A phenylalanine on a loop of the target, a jacalin-like lectin domain protein from Mycena albidolilacea, lies where two helices of an 86-residue minibinder meet its surface. Every structure and binding outcome described here is computed, not measured.

The target sequence is MTLHGGNGGEPFDDGTGGSVRPRLSAIIVRYGWRLDFIQCQYDDGTFTQGHGGEGGQEQVFQLLPDEHIVSISGRSADEVDGIQFTTNTGRQSPYFGGSGGNAFVDPAPQGMRLYSFRGRSAARVDALAPNWV

The starting binder is NKKRSKDEMSEEELRKLRKIFNEILNFFISGQSEAKASGDKESAEKFKKMAQAMFGLRLASNKTDSIKEQKKLIEKFKKEVEEILK

Computed backbone of the complex, before any changes:
């Protein structure tokens, strides 16, 4: 599916898990005027690789025990300017990033939830898309 | 800036430290994945615990620019890793 952002950086794809699929428990971001870094944490204590750089400020978006992410929205152009998460209970994360770029909404297909990300990154997150499962 | 205290790390120093922490964390994550794939459950568990410890260090490190505090956090992390590897 379509990546949000541009063509800079190097590609990554954290995949949709193997035969065992732990529950997504947190998303770690760094941000400033743009989205600088993204990484997922799971309830078995494992992580995806971190993607992006060391700029901006770090924040962890913790999911409650019965929460999963059903929509990702944000802004993007040549890079990902910012991102926001919406859970199945309607709770939203803070908006992580700046005001540049163009708005996007990427809702989960019916009955699916966020597992991880794919995209492109270098010093920041150049492009991003959800891996729905 | 002239007003930064002796105990404050500069933004450049903090970025370098953060880069090291991210590299170590990614190394532990890769180690866990490789050990799991090879069926080495003991090593996979150790790498998972070390990744969790490194993540804890990174989170705490983000909250301070104090050199003294950063050193305390790193020493705590070192002791945690030593215990995991026993």
């Amino acid at each position: 599916m379509t990546l949000h952002g541009g063509n800079g950086g190097e590609p990554f794809d954290d995949g949709t898990g193997g035969s065992v699929r732990p529950r997504l428990s947190a998303i770690i971001v760094r941000y400033g005027w743009r989205l600088d870094f993204i990484q997922c944490q799971y309830d078995d204590g494992t992580f995806t690789q971190g993607h992006g750089g060391e700029g901006g400020q770090e924040q962890v978006f913790q999911l409650l025990p019965d929460e999963h992410i059903v929509s990702i929205s944000g802004r993007s152009a040549d890079e990902v300017d910012g991102i926001q998460f919406t859970t199945n209970t309607g709770r939203q994360s803070p908006y992580f990033g700046g005001s540049g770029g163009n708005a996007f909404v990427d809702p989960a297909p019916q009955g699916m939830r966020l597992y991880s990300f794919r995209g492109r990154s270098a010093a920041r997150v150049d492009a991003l898309a959800p891996n729905w499962v | 800036n002239k007003k930064r205290s002796k105990d404050e790390m500069s933004e450049e120093e903090l970025r370098k430290l953060r880069k090291i922490f991210n590299e170590i964390l990614n190394f532990f994550i890769s180690g866990q994945s490789e050990a799991k794939a090879s069926g080495d459950k003991e090593s996979a568990e150790k790498f998972k615990k070390m990744a969790q410890a490194m993540f804890g260090l990174r989170l705490a490190s983000n909250k301070t620019d104090s050199i003294k505090e950063q050193k305390k956090l790193i020493e705590k992390f070192k002791k945690e890793v030593e215990e995991i590897l026993k």

That phenylalanine is target F47, and binder residues I29, A51 and F55 gather around it. The binder's first helix also runs past the target loop residues Q49 and E54, while its second helix reaches strands bearing target R30, F37, Q39 and E58. Each variant mutates the best binder so far, the incumbent, and is judged against it.

R18N yields a binder predicted to grip the target far less firmly than the starting design. On the first helix, R18 lies against target R30 and E54 and hydrogen bonds to the E54 backbone, whereas the asparagine variant cannot be placed reliably on the target. Removing a positive charge beside target R30 might seem helpful, but arginine's reach probably outweighs any repulsion. R18 stays.

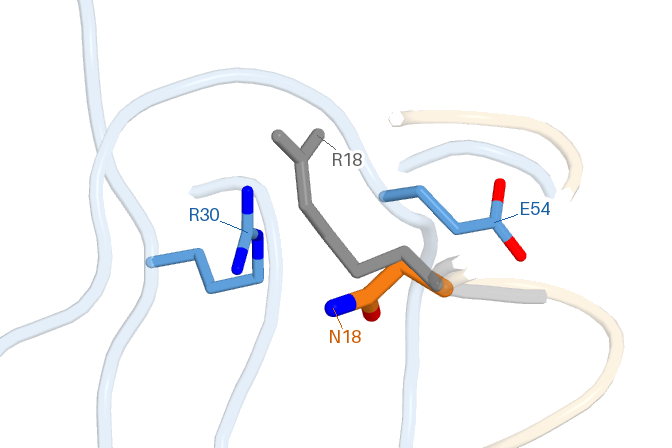
R18N is shown beside target R30 and E54, with the old side chain gray, the new one orange and target residues blue. In every panel, a dashed line is a polar contact in that particular model; the discussion ignores those that don't recur across predictions.

The binder is next changed by R58K, and what follows is a large impairment of predicted binding. From the second helix, R58 rests on target F37, hydrogen bonds to Q39 and forms a salt bridge with E58. With lysine, no dependable complex emerges. Lysine keeps the charge, but its single amino group likely cannot span the partners that arginine's broad, flat guanidinium serves. The mutation is dropped.

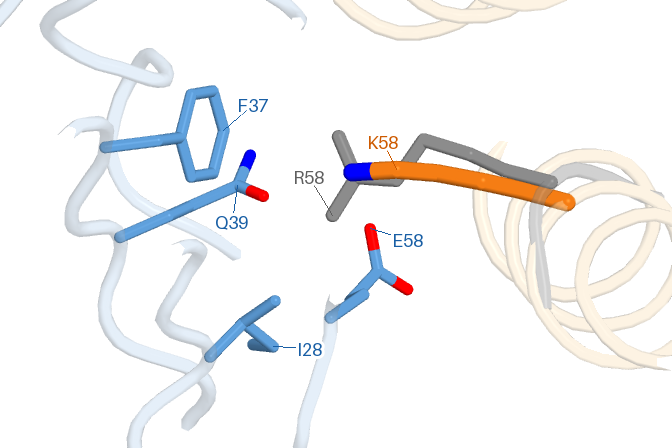
R58K is shown with target I28, F37, Q39 and E58.

For R15K, computed affinity is similar to the incumbent's. R15, on the first helix, only grazes target E54, G55 and G56, and the lysine settles against E54. Either long, positive side chain seems acceptable near this acidic residue. Without a gain, the incumbent stands.

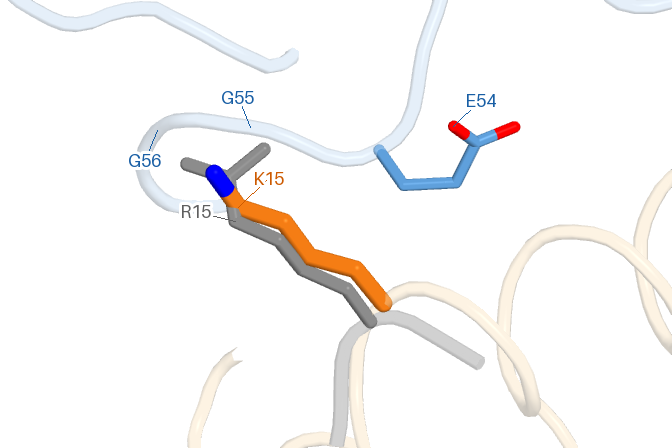
R15K appears near target E54, G55 and G56.

The variant combining I29F and R58Y shows greatly reduced binding in the prediction. I29, on the first helix, normally nestles against target F47, T48 and Q49, while binder R58 engages target F37, Q39 and E58. The double mutant has no clear binding mode. Phenylalanine may crowd the loop, and tyrosine cannot form the salt bridge, but their effects cannot be separated. Neither is kept.

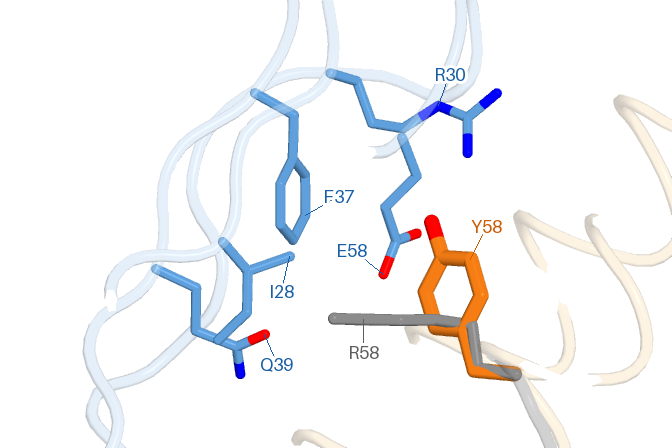
R58Y, with the variant laid onto the earlier design's pose, is shown among target I28, R30, F37, Q39 and E58.

K19H gives a binder expected to hold the target less firmly than the incumbent. K19, on the first helix, leans on target E54, and histidine keeps that contact and adds a hydrogen bond to it. Histidine is mostly uncharged at neutral pH, however, so lost attraction to the glutamate may cost more than the new bond returns. K19 remains.

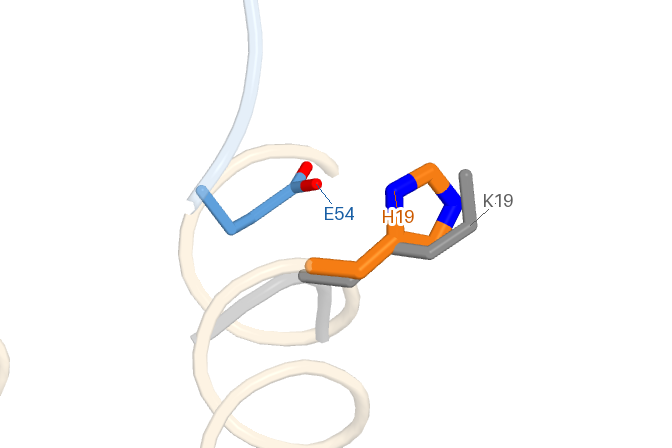
K19H is shown next to target E54.

With G31Q, the result is an enhancement of predicted binding. Neither residue at this first-helix position makes lasting contact with the target, and neighboring binder S30 loses its hydrogen bond to target Q49, so the contacts do not explain the gain. Glutamine generally favors a helix more than glycine does, though whether that matters here is uncertain. This variant becomes the incumbent.

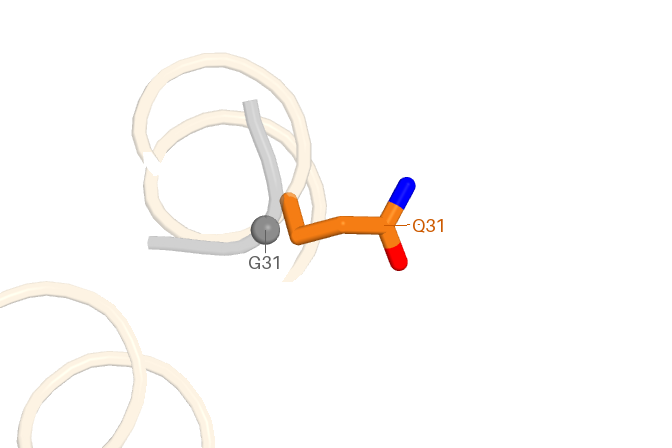
G31Q is shown with no target residue close enough to be drawn.

For R15E together with F55W, modelled affinity is far lower than the incumbent's. Beforehand, binder R15 lies against target E54, and F55 on the second helix covers target I28 and F47. Afterward, the binder's position is unresolved. Glutamate could repel E54, and tryptophan could be too large for the hydrophobic patch. Either or both may be responsible, and both are discarded.

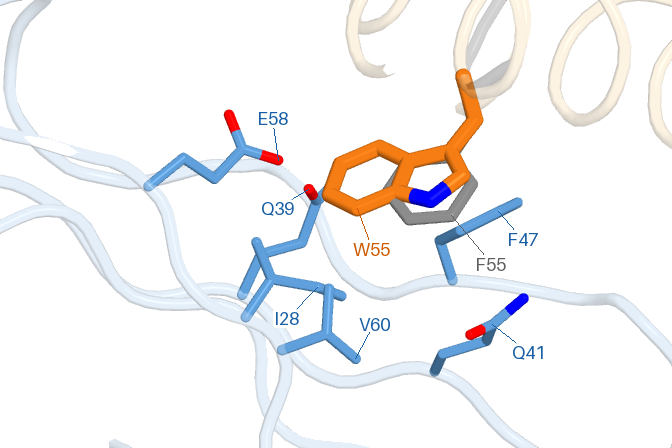
F55W, with the variant overlaid on the earlier design's pose, is shown with target I28, Q39, Q41, F47, E58 and V60.

The variant carrying I29H and A51L shows sharply reduced binding as computed. Binder I29 and A51 approach target F47 from the first and second helices respectively, and no trustworthy arrangement is found once they are replaced. Histidine brings polarity to a hydrophobic contact, while leucine needs much more room than alanine. Either could spoil the fit around the ring, and the incumbent is retained.

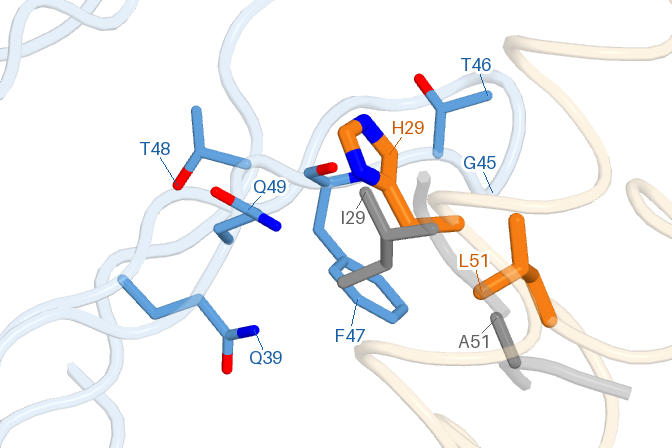
I29H and A51L are shown with target Q39 and the loop from G45 to Q49.

N26L produces a binder with a far weaker predicted grip than the incumbent. On the first helix, N26 lies against target Q49, hydrogen bonds to it through its own backbone, and also bonds to the backbone of target G50. The leucine variant finds no settled placement. Leucine is not much larger but has no polar side-chain atoms, which suggests that the bond to G50 matters. N26 is kept.

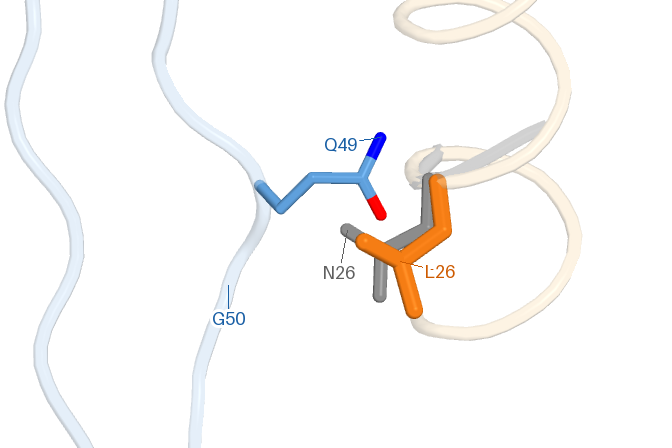
N26L, with the variant laid onto the earlier design's pose, appears beside target Q49 and G50.

The binder is changed by E12K and S33Q, and predicted binding improves. Both sit on the first helix. Position 12 has no persistent target contact before or after, whereas position 33 goes from none to brushing target F47 and Q49. Glutamine's longer reach may help, as may the altered charge, but neither mutation is tested alone. Both join G31Q in the new incumbent.

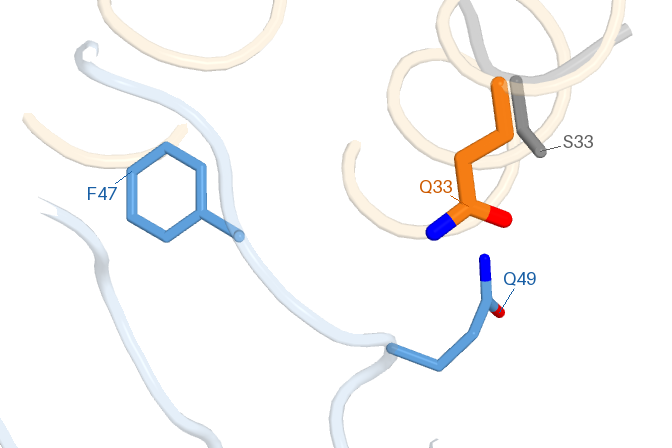
S33Q is shown near target F47 and Q49.

For R18K paired with L25W, expected affinity falls far below the incumbent's. Binder R18 contacts target R30 and E54, and L25, further along the first helix, just reaches target Q39. The variant cannot be positioned with any certainty. A need for arginine at 18 would agree with R18N, but the bulky tryptophan could equally be wedging the surfaces apart. Neither mutation goes forward.

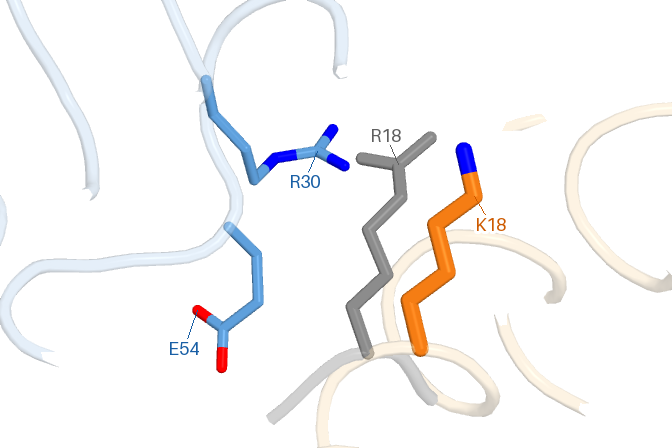
R18K is shown with target R30 and E54.

The R58Q variant shows much weaker predicted binding. Arginine's contacts with target F37, Q39 and E58 give way to an ill-defined complex. Glutamine can hydrogen bond, but it is shorter and neutral. Taken with the lysine and tyrosine variants, this suggests that the site needs charge, reach and several hydrogen bond donors together. R58 stays.

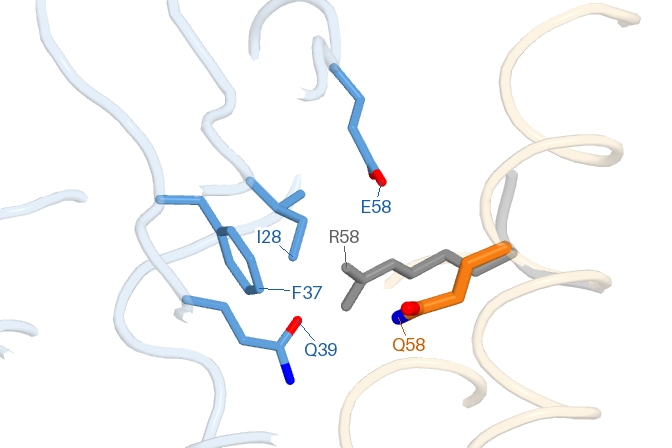
R58Q, with the variant superimposed on the earlier design's pose, is shown with target I28, F37, Q39 and E58.

L25M yields a binder predicted to grip the target more firmly than the incumbent. Where leucine only skims target Q39, methionine lies against target F47. Its slender, flexible chain probably reaches the ring in a way that branched leucine cannot, without the bulk of tryptophan. The gain comes even though binder N62 no longer packs against target E58, and L25M is carried forward.

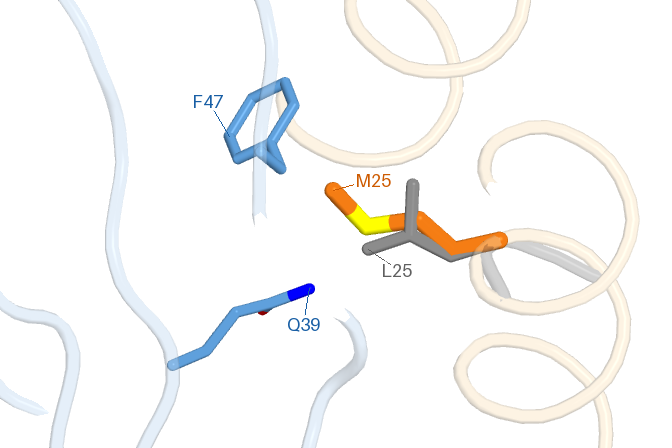
L25M is shown alongside target Q39 and F47.

When I29M and K48R are introduced, modelled binding is severely impaired. In the incumbent, I29 fits against target F47, T48 and Q49, while K48 on the second helix lies along target G45 and T46 and hydrogen bonds to the D44 backbone. The variant has no convincing bound arrangement. Both mutations preserve chemical class, so shape may matter at one or both positions. The pair is set aside.

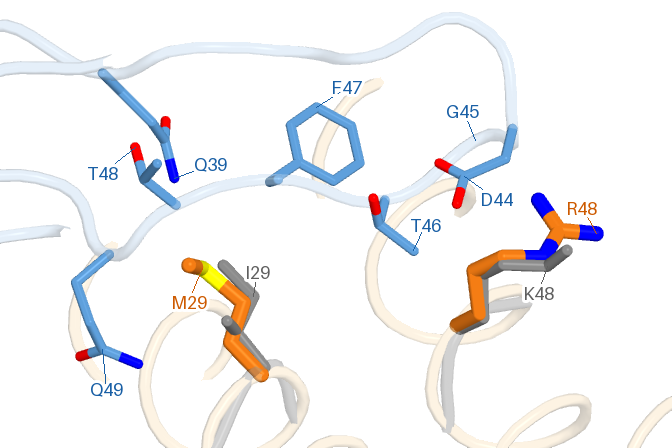
I29M and K48R, with the variant laid onto the earlier design's pose, appear with target Q39 and the loop from D44 to Q49.

For the reversion Q31G, predicted affinity is about the same as the incumbent's. Again, neither residue steadily touches the target. The earlier advantage of glutamine may depend on context, perhaps becoming redundant after the mutations adopted since, but the contacts offer no answer. The incumbent keeps Q31.

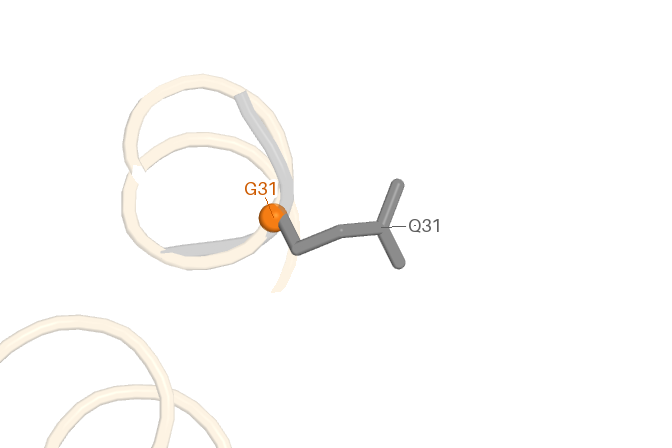
Q31G is shown without target residues, as none is near enough to draw.

The I29E variant shows a steep drop in computed binding. Isoleucine's fit against target F47, T48 and Q49 is replaced by no reliable interface at all. Burying a carboxylate against an aromatic ring is likely costly. This single mutation shows that position 29 is sensitive in its own right, although it does not settle the blame in the earlier pairs. I29 remains.

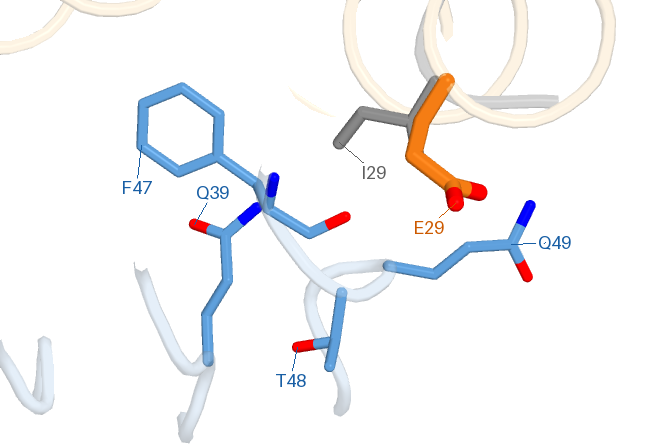
I29E is shown with target Q39, F47, T48 and Q49.

N22R gives a binder expected to hold the target about as firmly as the incumbent. On the first helix, N22 makes only glancing contact with target F37, G53 and E54. Arginine rests on F37, hydrogen bonds to the backbone of target G52 and forms a salt bridge with E54. The cost of ordering and desolvating a long, charged side chain may cancel these additions, and the mutation is not adopted.

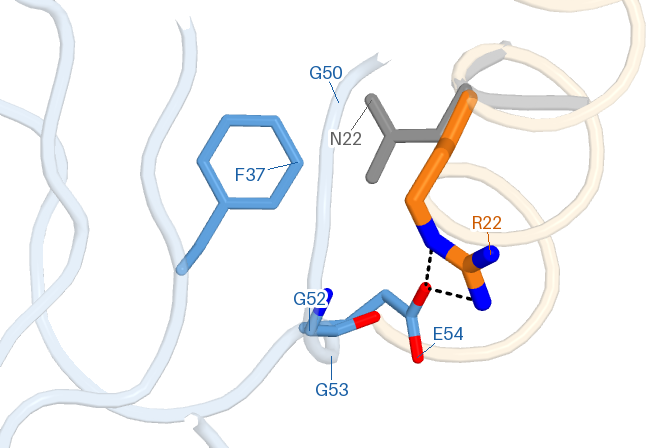
N22R is shown among target F37, G50, G52, G53 and E54.

The best design overall carries E12K, L25M, G31Q and S33Q. It has a confidently modelled interface and is predicted to bind far better than the starting binder.

Its sequence is NKKRSKDEMSEKELRKLRKIFNEIMNFFISQQQEAKASGDKESAEKFKKMAQAMFGLRLASNKTDSIKEQKKLIEKFKKEVEEILK

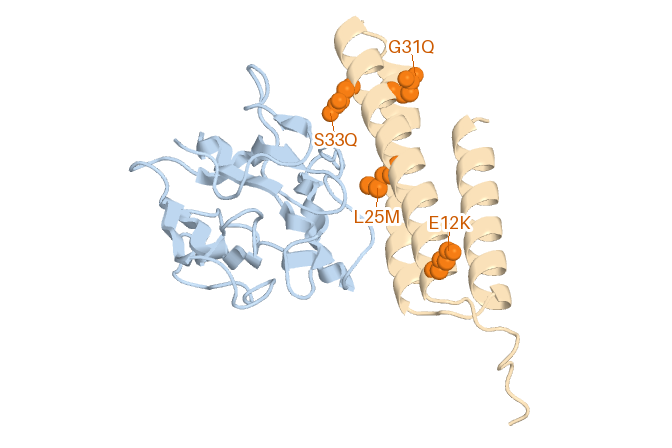
The whole final complex is shown with the target pale blue, the binder pale orange and the side chains that differ from the start as orange spheres.

The predictions favor a binder that surrounds target F47 with closely fitted hydrophobic side chains: a flexible methionine at 25, isoleucine at 29, a small alanine at 51 and phenylalanine at 55. The evidence for the last two is weaker, since they change only in pairs. Around this cluster, the favored polar anchors are binder R58 for target Q39 and E58, binder R18 for the target E54 backbone, and binder N26 for target Q49 and G50. Near target E54, lysine is preferred to histidine at 19, and either arginine or lysine serves at 15. Binder K48, Q52 and N62 supply further hydrogen bonds, though none is tested alone.

The predictions argue against replacing the anchoring arginines, removing the polar side chain at 26 or putting a negative charge at 29, and, less certainly, against adding bulk around target F47. An extra hydrogen bond or salt bridge does not by itself raise predicted affinity. The gains come from leaving the anchors intact and changing positions that initially make little or no contact with the target.